# Swapping side chains on a minibinder for a TrkA family protein

The starting design is a 92-residue minibinder that lays two helices against a TrkA family potassium uptake protein from the Terrabacteria group, possibly a single domain of it. Every structure and binding outcome here is computed, and none comes from an experiment.

Target: MSQSLYILVVGCGRLGAALANRLSQLGHSVVVVDINEAAFRALSSDFGGFQQVGDAAELSVLRQADIHRADALLAVTGEDTLNLMVAQVARMVFQVSYRYRLADSLWIFVAR

Starting binder: SVEELIEDLIAGFISKLLLKFKKEEKEAEEKGETEEEKKKREEKQEKKLDKGGKPLYKAIKDVENEDISDEEKKKKLKEFKKKLKEEIEKEN

Backbone model:
């Protein structure tokens, strides 16, 4: 039984799509959130996860993506303000054990 | 393309980093890590990333904008792939 994580990817630009595709290929459960449904075209045709259209700054959108079950969240939108807002919402509902900003447009959250 | 190689390298790095962090969190919890011990471990992980992984991530992203041939860019990115792998392995 391989170890499978449940991972939220917020933002489906080039990097978000690459992350979602790679994590899905590794056998993880992936939900990708983007306000623009057309962004999901960057996902591979064999992407095995779920796509959630919505504003990730809204708690209801993150709850629909089952954030309370997530092992990790990646905030990879192209907008620093949105990534910060997602970070604050995720902190409210996520038992954050580790938070790291790897770049201006890339936040990593890991749940306990 | 160079852009695709960049995206693939970064995605691979982050994927392995997430798995490593989650594994370390689980192991620390099973050992009964205190909140003070957890904070210290996380600070050590952060310092290591600040010195290694974060600069490498930025260097990889910057390759896109360098005024060099695509073949030279790919050569640099393969070098960075090796450095990223080494950086993840140091955290063991």
């Amino acid at each position: 039984m391989s170890q499978s994580l449940y991972i939220l990817v917020v933002g489906c630009g080039r990097l978000g799509a690459a992350l979602a595709n790679r994590l899905s290929q590794l056998g993880h459960s992936v939900v990708v959130v983007d306000i623009n449904e057309a962004a999901f075209r960057a996902l591979s045709s064999d992407f095995g996860g779920f796509q959630q259209v919505g504003d990730a700054a809204e708690l209801s959108v993150l709850r629909q993506a089952d954030i309370h079950r997530a092992d990790a969240l990646l905030a990879v939108t192209g907008e620093d303000t949105l990534n910060l807002m997602v970070a604050q919402v995720a902190r409210m509902v996520f038992q954050v054990s580790y938070r790291y900003r790897l770049a201006d447009s890339l936040w990593i959250f890991v749940a306990r | 393309s160079v852009e695709e190689l960049i995206e693939d390298l970064i995605a691979g790095f982050i994927s392995k980093l997430l798995l490593k962090f989650k594994k370390e969190e689980k192991e620390a919890e099973e050992k009964g890590e205190t909140e003070e011990e957890k904070k210290k471990r996380e600070e050590k992980q952060e310092k290591k990333l600040d010195k290694g992984g974060k600069p490498l991530y930025k260097a990889i992203k910057d390759v896109e904008n360098e005024d060099i041939s695509d073949e030279e860019k790919k050569k640099k990115l393969k070098e960075f792939k090796k450095k990223l792998k080494e950086e993840i392995e140091k955290e063991n």

The binder's first helix sets Ala11, Ile14 and Leu18 against a hydrophobic surface that includes target Leu19, Ala72 and Leu74. Its Glu3, Asp8 and Lys22 form salt bridges with target Arg14, Arg22 and Asp71, respectively. The second helix runs along target Tyr98, Tyr100 and Leu102.

Each mutant is built on the current lead, the best design so far, and compared with it. All swaps are in the binder.

## L18M and F21E

Under L18M and F21E, predicted affinity falls sharply. Leu18 rests against target Ile7 and Ala72, and Phe21 against target Tyr98 and Val110, but the mutant cannot be placed reliably. A charge beside this hydrophobic surface may be costly, though methionine could also be responsible.

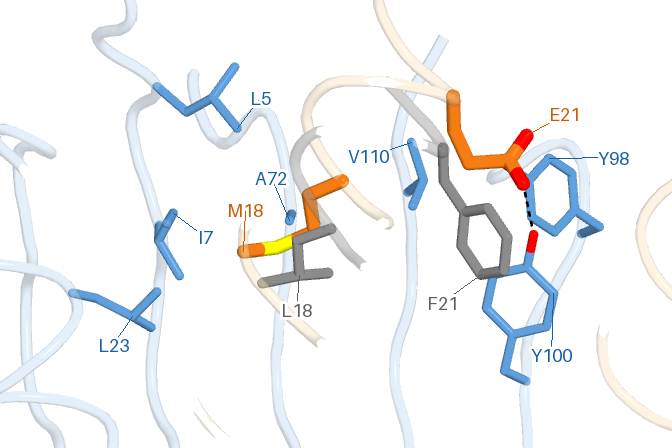
L18M and F21E near target Ile7, Ala72, Tyr98 and Val110, with old side chains gray, new ones orange and target residues blue. Dashes in these pictures mark polar contacts in a single prediction; the text goes by what most predictions agree on, which may be fewer bonds.

## S15G and L18Q

Think of S15G with L18Q as a major downgrade to predicted binding. Ser15 only grazes target Leu23 and Leu26, and the mutant has no dependable binding mode. Glycine may loosen the helix, while glutamine brings a polar amide to Leu18's nonpolar site.

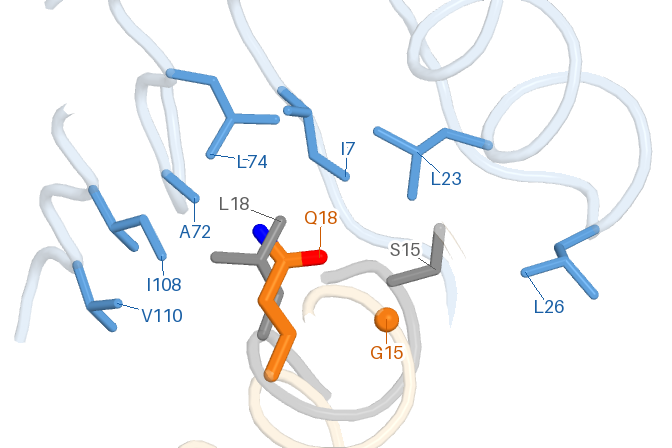
S15G and L18Q near target Ile7, Leu23 and Ala72, with the mutant laid onto the earlier design's pose.

## A28G, D50E and G53A

Together, A28G, D50E and G53A make the binder stickier in the prediction. Glu50 trades Asp50's hydrogen bonds with target Tyr100 for packing against it. Ala53 meets the same tyrosine, whereas Gly53 only brushed target Leu102. Position 28 stays out of steady contact.

The binder also resettles: Ile10 reaches target Leu19 and Leu106, while Ala11 and Ile14 leave that Leu19. Alanine may both steady the helix and fill space, but no swap is isolated. All three enter the current lead.

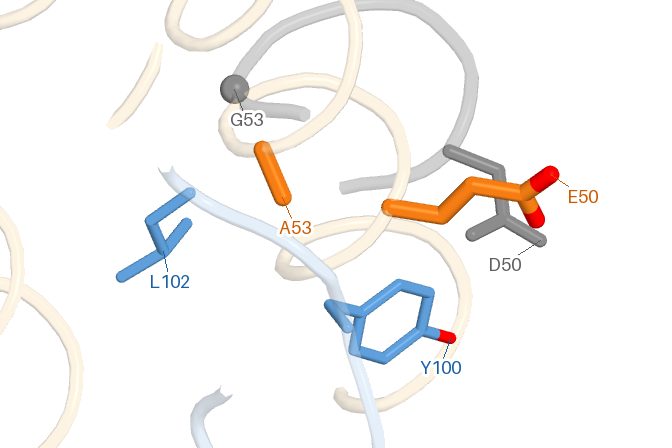
D50E and G53A beside target Tyr100 and Leu102, with the old binder laid onto the new pose.

## L49F and Y57S

The predicted verdict on L49F with Y57S is an improvement. Phe49 keeps leucine's contacts with target Tyr98 and Tyr100 and extends to target Ile108 and Val110, plausibly filling the hydrophobic patch better. Ser57 gives up tyrosine's broader contacts and its hydrogen bond to target Asp104, but bonds to the backbone of target Leu102. Binder Leu56 now touches that leucine too. Both swaps carry forward.

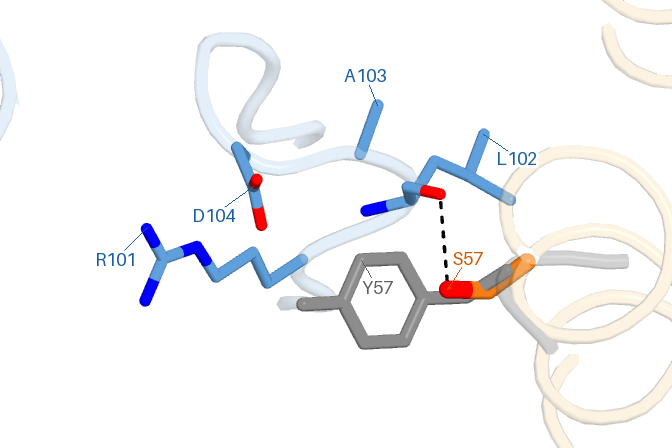
Y57S beside target Arg101, Leu102, Ala103 and Asp104.

## A11V and L19F

With A11V and L19F in place, the binder is predicted to fall far short of the current lead. Val11 adds target Leu19 to alanine's contacts with target Arg22 and Leu23. Binder Leu19 nestles among target Gln3, Ser4, Leu5 and His28, but phenylalanine retains only Gln3. The ring may fit poorly, or branched valine may strain the helix.

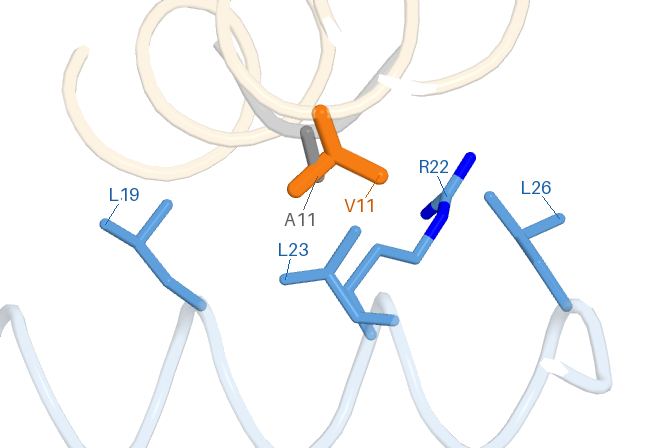
A11V among target Leu19, Arg22, Leu23 and Leu26.

## I10L, L19Q and S57F

Should I10L, L19Q and S57F be made, recognition is expected to deteriorate badly. Leu10 keeps target Leu19 but loses target Leu106. Gln19 stays against target Leu5 and His28 and bonds to the backbone of target Gln3. Phe57 abandons serine's bond to target Leu102 and touches target Ile108, while binder Leu56 also loses Leu102. The scattered losses probably outweigh the new bond.

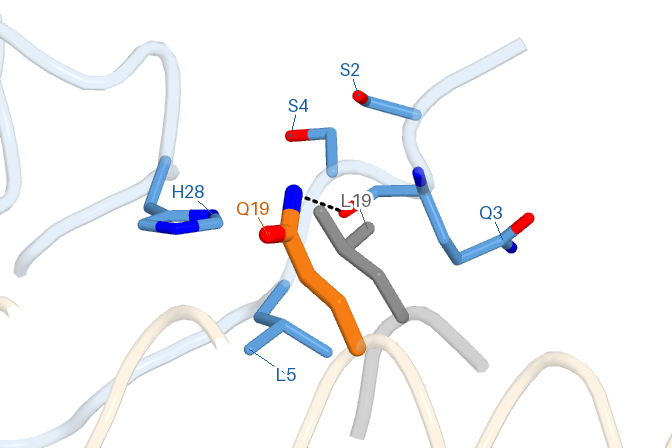
L19Q beside target Gln3, Ser4, Leu5 and His28.

## E4D and L56E

Under E4D and L56E, computed affinity drops steeply. Neither residue at position 4 holds a steady contact, while Glu56 scarcely reaches target Leu102, which Leu56 leans on. Replacing a hydrophobic partner with a carboxylate is the likelier cause, although aspartate also favors helices less.

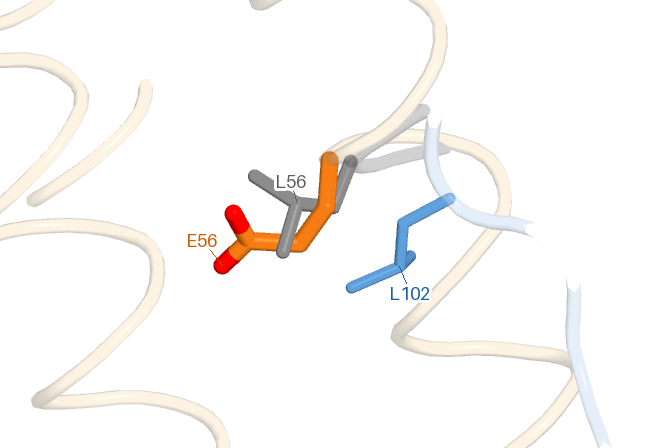
L56E beside target Leu102.

## F21N and K51R

Count F21N with K51R as an upgrade to predicted binding. By now Phe21 only skims target Tyr98, whereas Asn21 hydrogen-bonds to it. Position 51 has no steady contact before or after, and Phe49 loses target Val110. A small neutral amide seems to suit this spot, though arginine could help indirectly. Both swaps join the current lead.

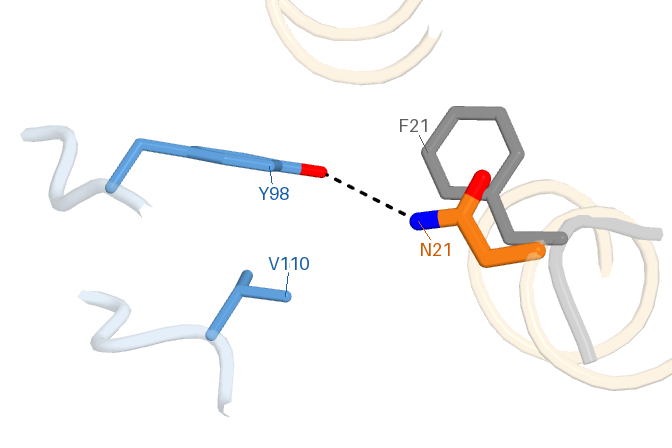
F21N beside target Tyr98 and Val110.

## E3K, L19F and S57V

E3K, L19F and S57V leave the binder far less sticky in the model, with no trustworthy placement. Lys3 puts a positive charge where glutamate pairs with target Arg14. Phenylalanine again replaces the well-seated Leu19, and valine lacks serine's hydroxyl for bonding near target Leu102. Any of these could contribute.

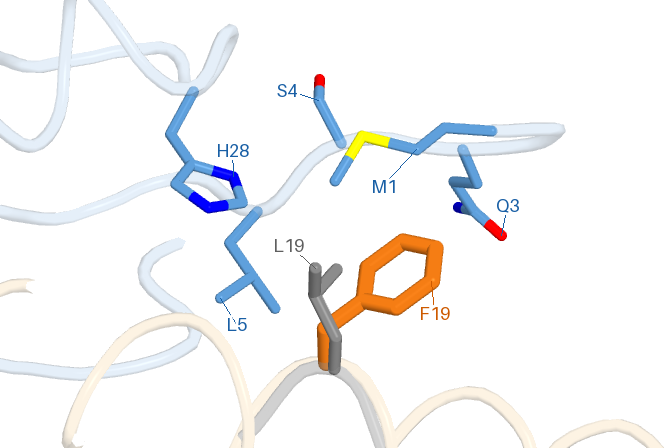
L19F near target Gln3, Ser4, Leu5 and His28.

## D8N and I14T

In summary, D8N with I14T is a large predicted setback, and no convincing complex emerges. Asparagine removes the charge that pairs with target Arg22. Threonine is smaller and more polar than Ile14, so it probably suits target Leu74 and Ile108 less well.

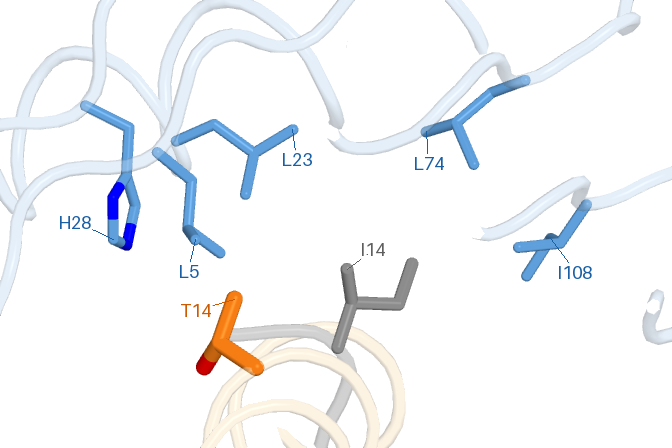
I14T near target Leu74 and Ile108.

## E7V, A11Y and E46D

Carrying E7V, A11Y and E46D, the binder greatly underperforms the current lead in the prediction, and its position is uncertain. Valine cannot keep Glu7's salt bridge to target Arg14, and Asp46 has less reach toward target Tyr98. Tyrosine may be too bulky for alanine's place against target Arg22 and Leu23.

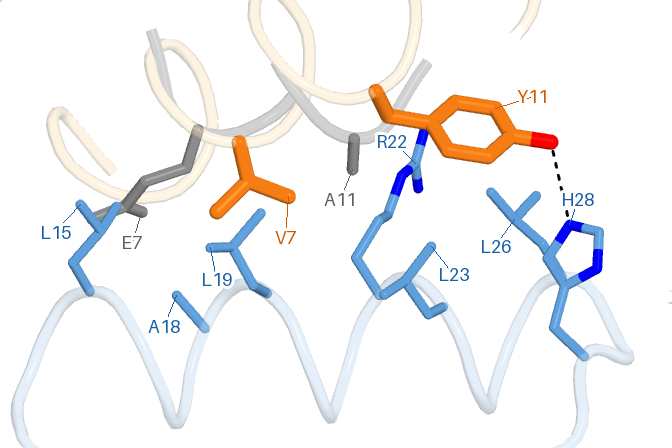
E7V and A11Y near target Ala18, Leu19, Arg22 and Leu23.

## E42D and F49I

If E42D and F49I are made, predicted recognition worsens greatly. Asp42 stays against target Arg112 and adds a salt bridge. Ile49 keeps target Tyr98 and gains Val110 but loses Tyr100 and Ile108, and binder Asn21 loses its hydrogen bond. The new ion pair apparently cannot compensate for the missing ring.

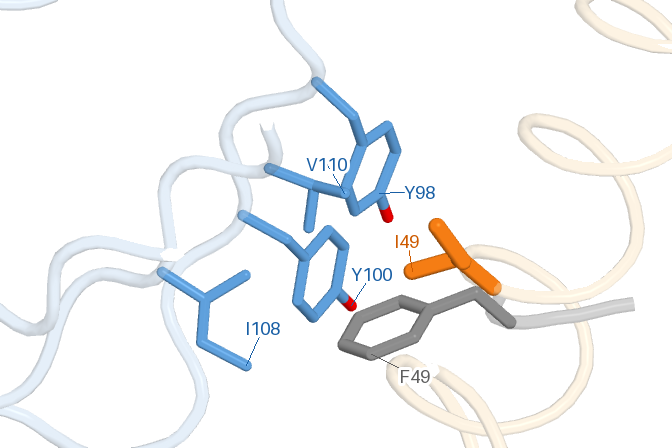
F49I among target Tyr98, Tyr100, Ile108 and Val110.

## E3P and I14L

Under E3P and I14L, predicted affinity hardly moves, and the current lead stays. Leu14 touches target Leu74 and Ile108 just as isoleucine does. Pro3 loses the salt bridge to target Arg14, suggesting that this pairing is dispensable, perhaps because binder Glu7 also engages that arginine.

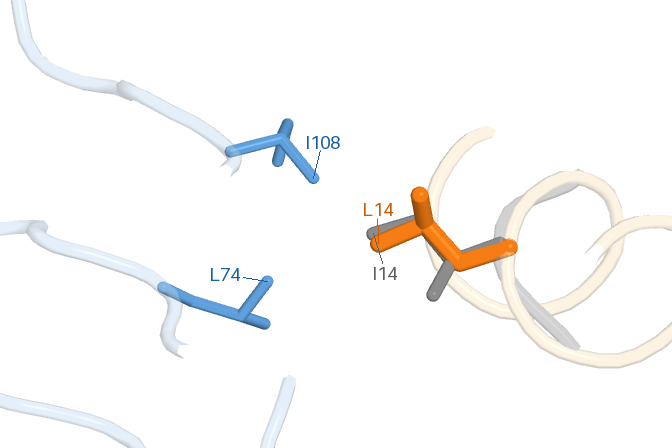
I14L against target Leu74 and Ile108.

## F49E and E50Y

Think of F49E with E50Y as a severe downgrade to modelled binding. Glu49 hydrogen-bonds to target Tyr100 but loses target Tyr98 and Ile108. Position 50 moves from that Tyr100 to Tyr98, and binder Asn21 and Lys22 lose hydrogen bonds. The neighboring tyrosine seems a poor substitute for a ring at 49.

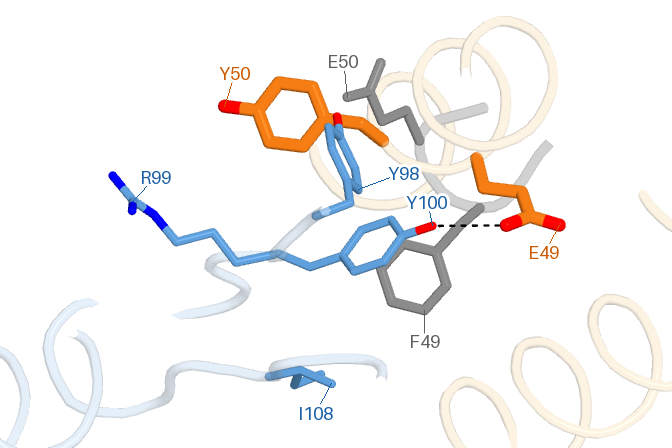
F49E and E50Y near target Tyr98, Tyr100 and Ile108.

## F49L and E50Q

F49L and E50Q render the binder less sticky in the prediction. Leu49 holds only target Tyr98, letting go of Tyr100 and Ile108, and Gln50 also slips away from target Tyr100. The decline is milder than in the Ile49 and Glu49 mutants, consistent with leucine being a workable second choice.

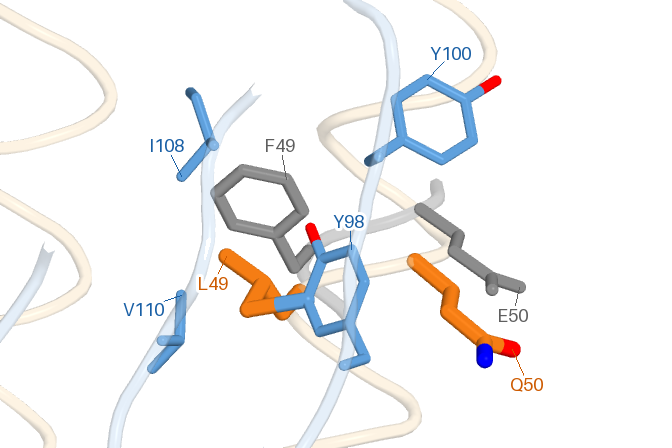
F49L and E50Q near target Tyr98, Tyr100, Ile108 and Val110.

## E7A and K26R

The computed verdict on E7A with K26R is roughly neutral, so neither is kept. Ala7 loses the salt bridge to target Arg14 but retains target Ala18 and adds Leu19, while binder Ile6 reaches target Leu15. Position 26 still just brushes target Gln3. The new packing may offset both the lost bridge and Leu56's lost contact with target Leu102.

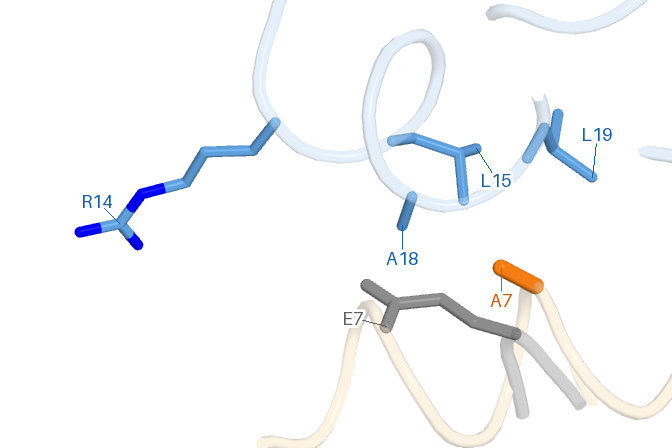
E7A beside target Arg14, Leu15, Ala18 and Leu19.

## E7Q and L18E

With E7Q and L18E in place, the binder is predicted to trail the current lead by a wide margin and finds no reliable seat. Since the Ala7 mutant tolerates losing the bridge to target Arg14, suspicion falls on Glu18, a charge where leucine meets target Leu5 and Val110.

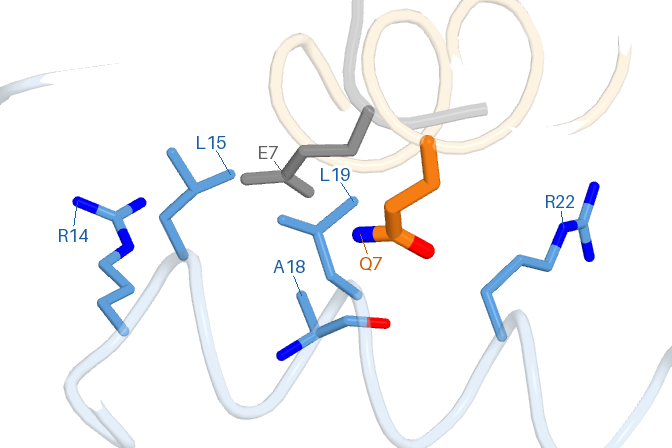
E7Q near target Arg14, Ala18 and Arg22.

## The final design

The best design carries F21N, A28G, L49F, D50E, K51R, G53A and Y57S. It is predicted to bind far better than the start, with a confidently modelled interface.

Final binder: SVEELIEDLIAGFISKLLLKNKKEEKEGEEKGETEEEKKKREEKQEKKFERGAKPLSKAIKDVENEDISDEEKKKKLKEFKKKLKEEIEKEN

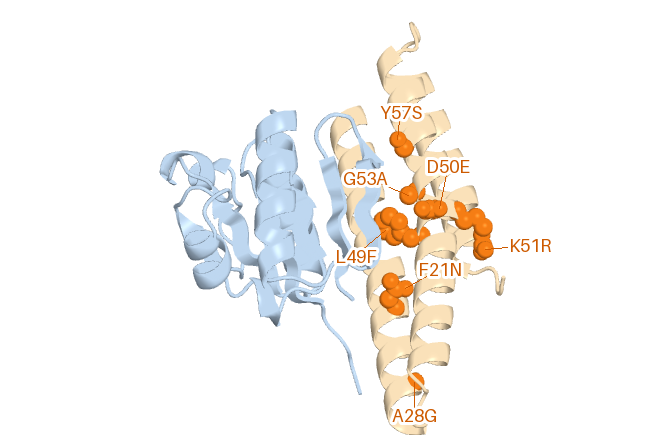
The final complex, with the target pale blue, the binder pale orange and side chains that differ from the start as orange spheres.

## What this target wants

Because the swaps come in groups, each preference is an inference. On the first helix, the predictions favor an aliphatic stripe: Ile10, small Ala11, isoleucine or leucine at 14, Leu18 and Leu19. It covers target Leu5, Leu19, Leu23, Leu74, Ile108 and Val110.

On the second helix, they favor Phe49 across target Tyr98, Tyr100 and Ile108, with Glu50 and Ala53 against that Tyr100 and Leu56 against target Leu102. Small polar residues suit the edges, where Asn21 bonds to target Tyr98 and Ser57 to the backbone of target Leu102.

Binder Asp8 and Lys22 keep their salt bridges to target Arg22 and Asp71, though their individual value is untested. Either bridge to target Arg14 appears expendable alone. The predictions argue against polar side chains at binder positions 14 and 18, acids at 49 and 56, and added bulk at 11, 19 and 57.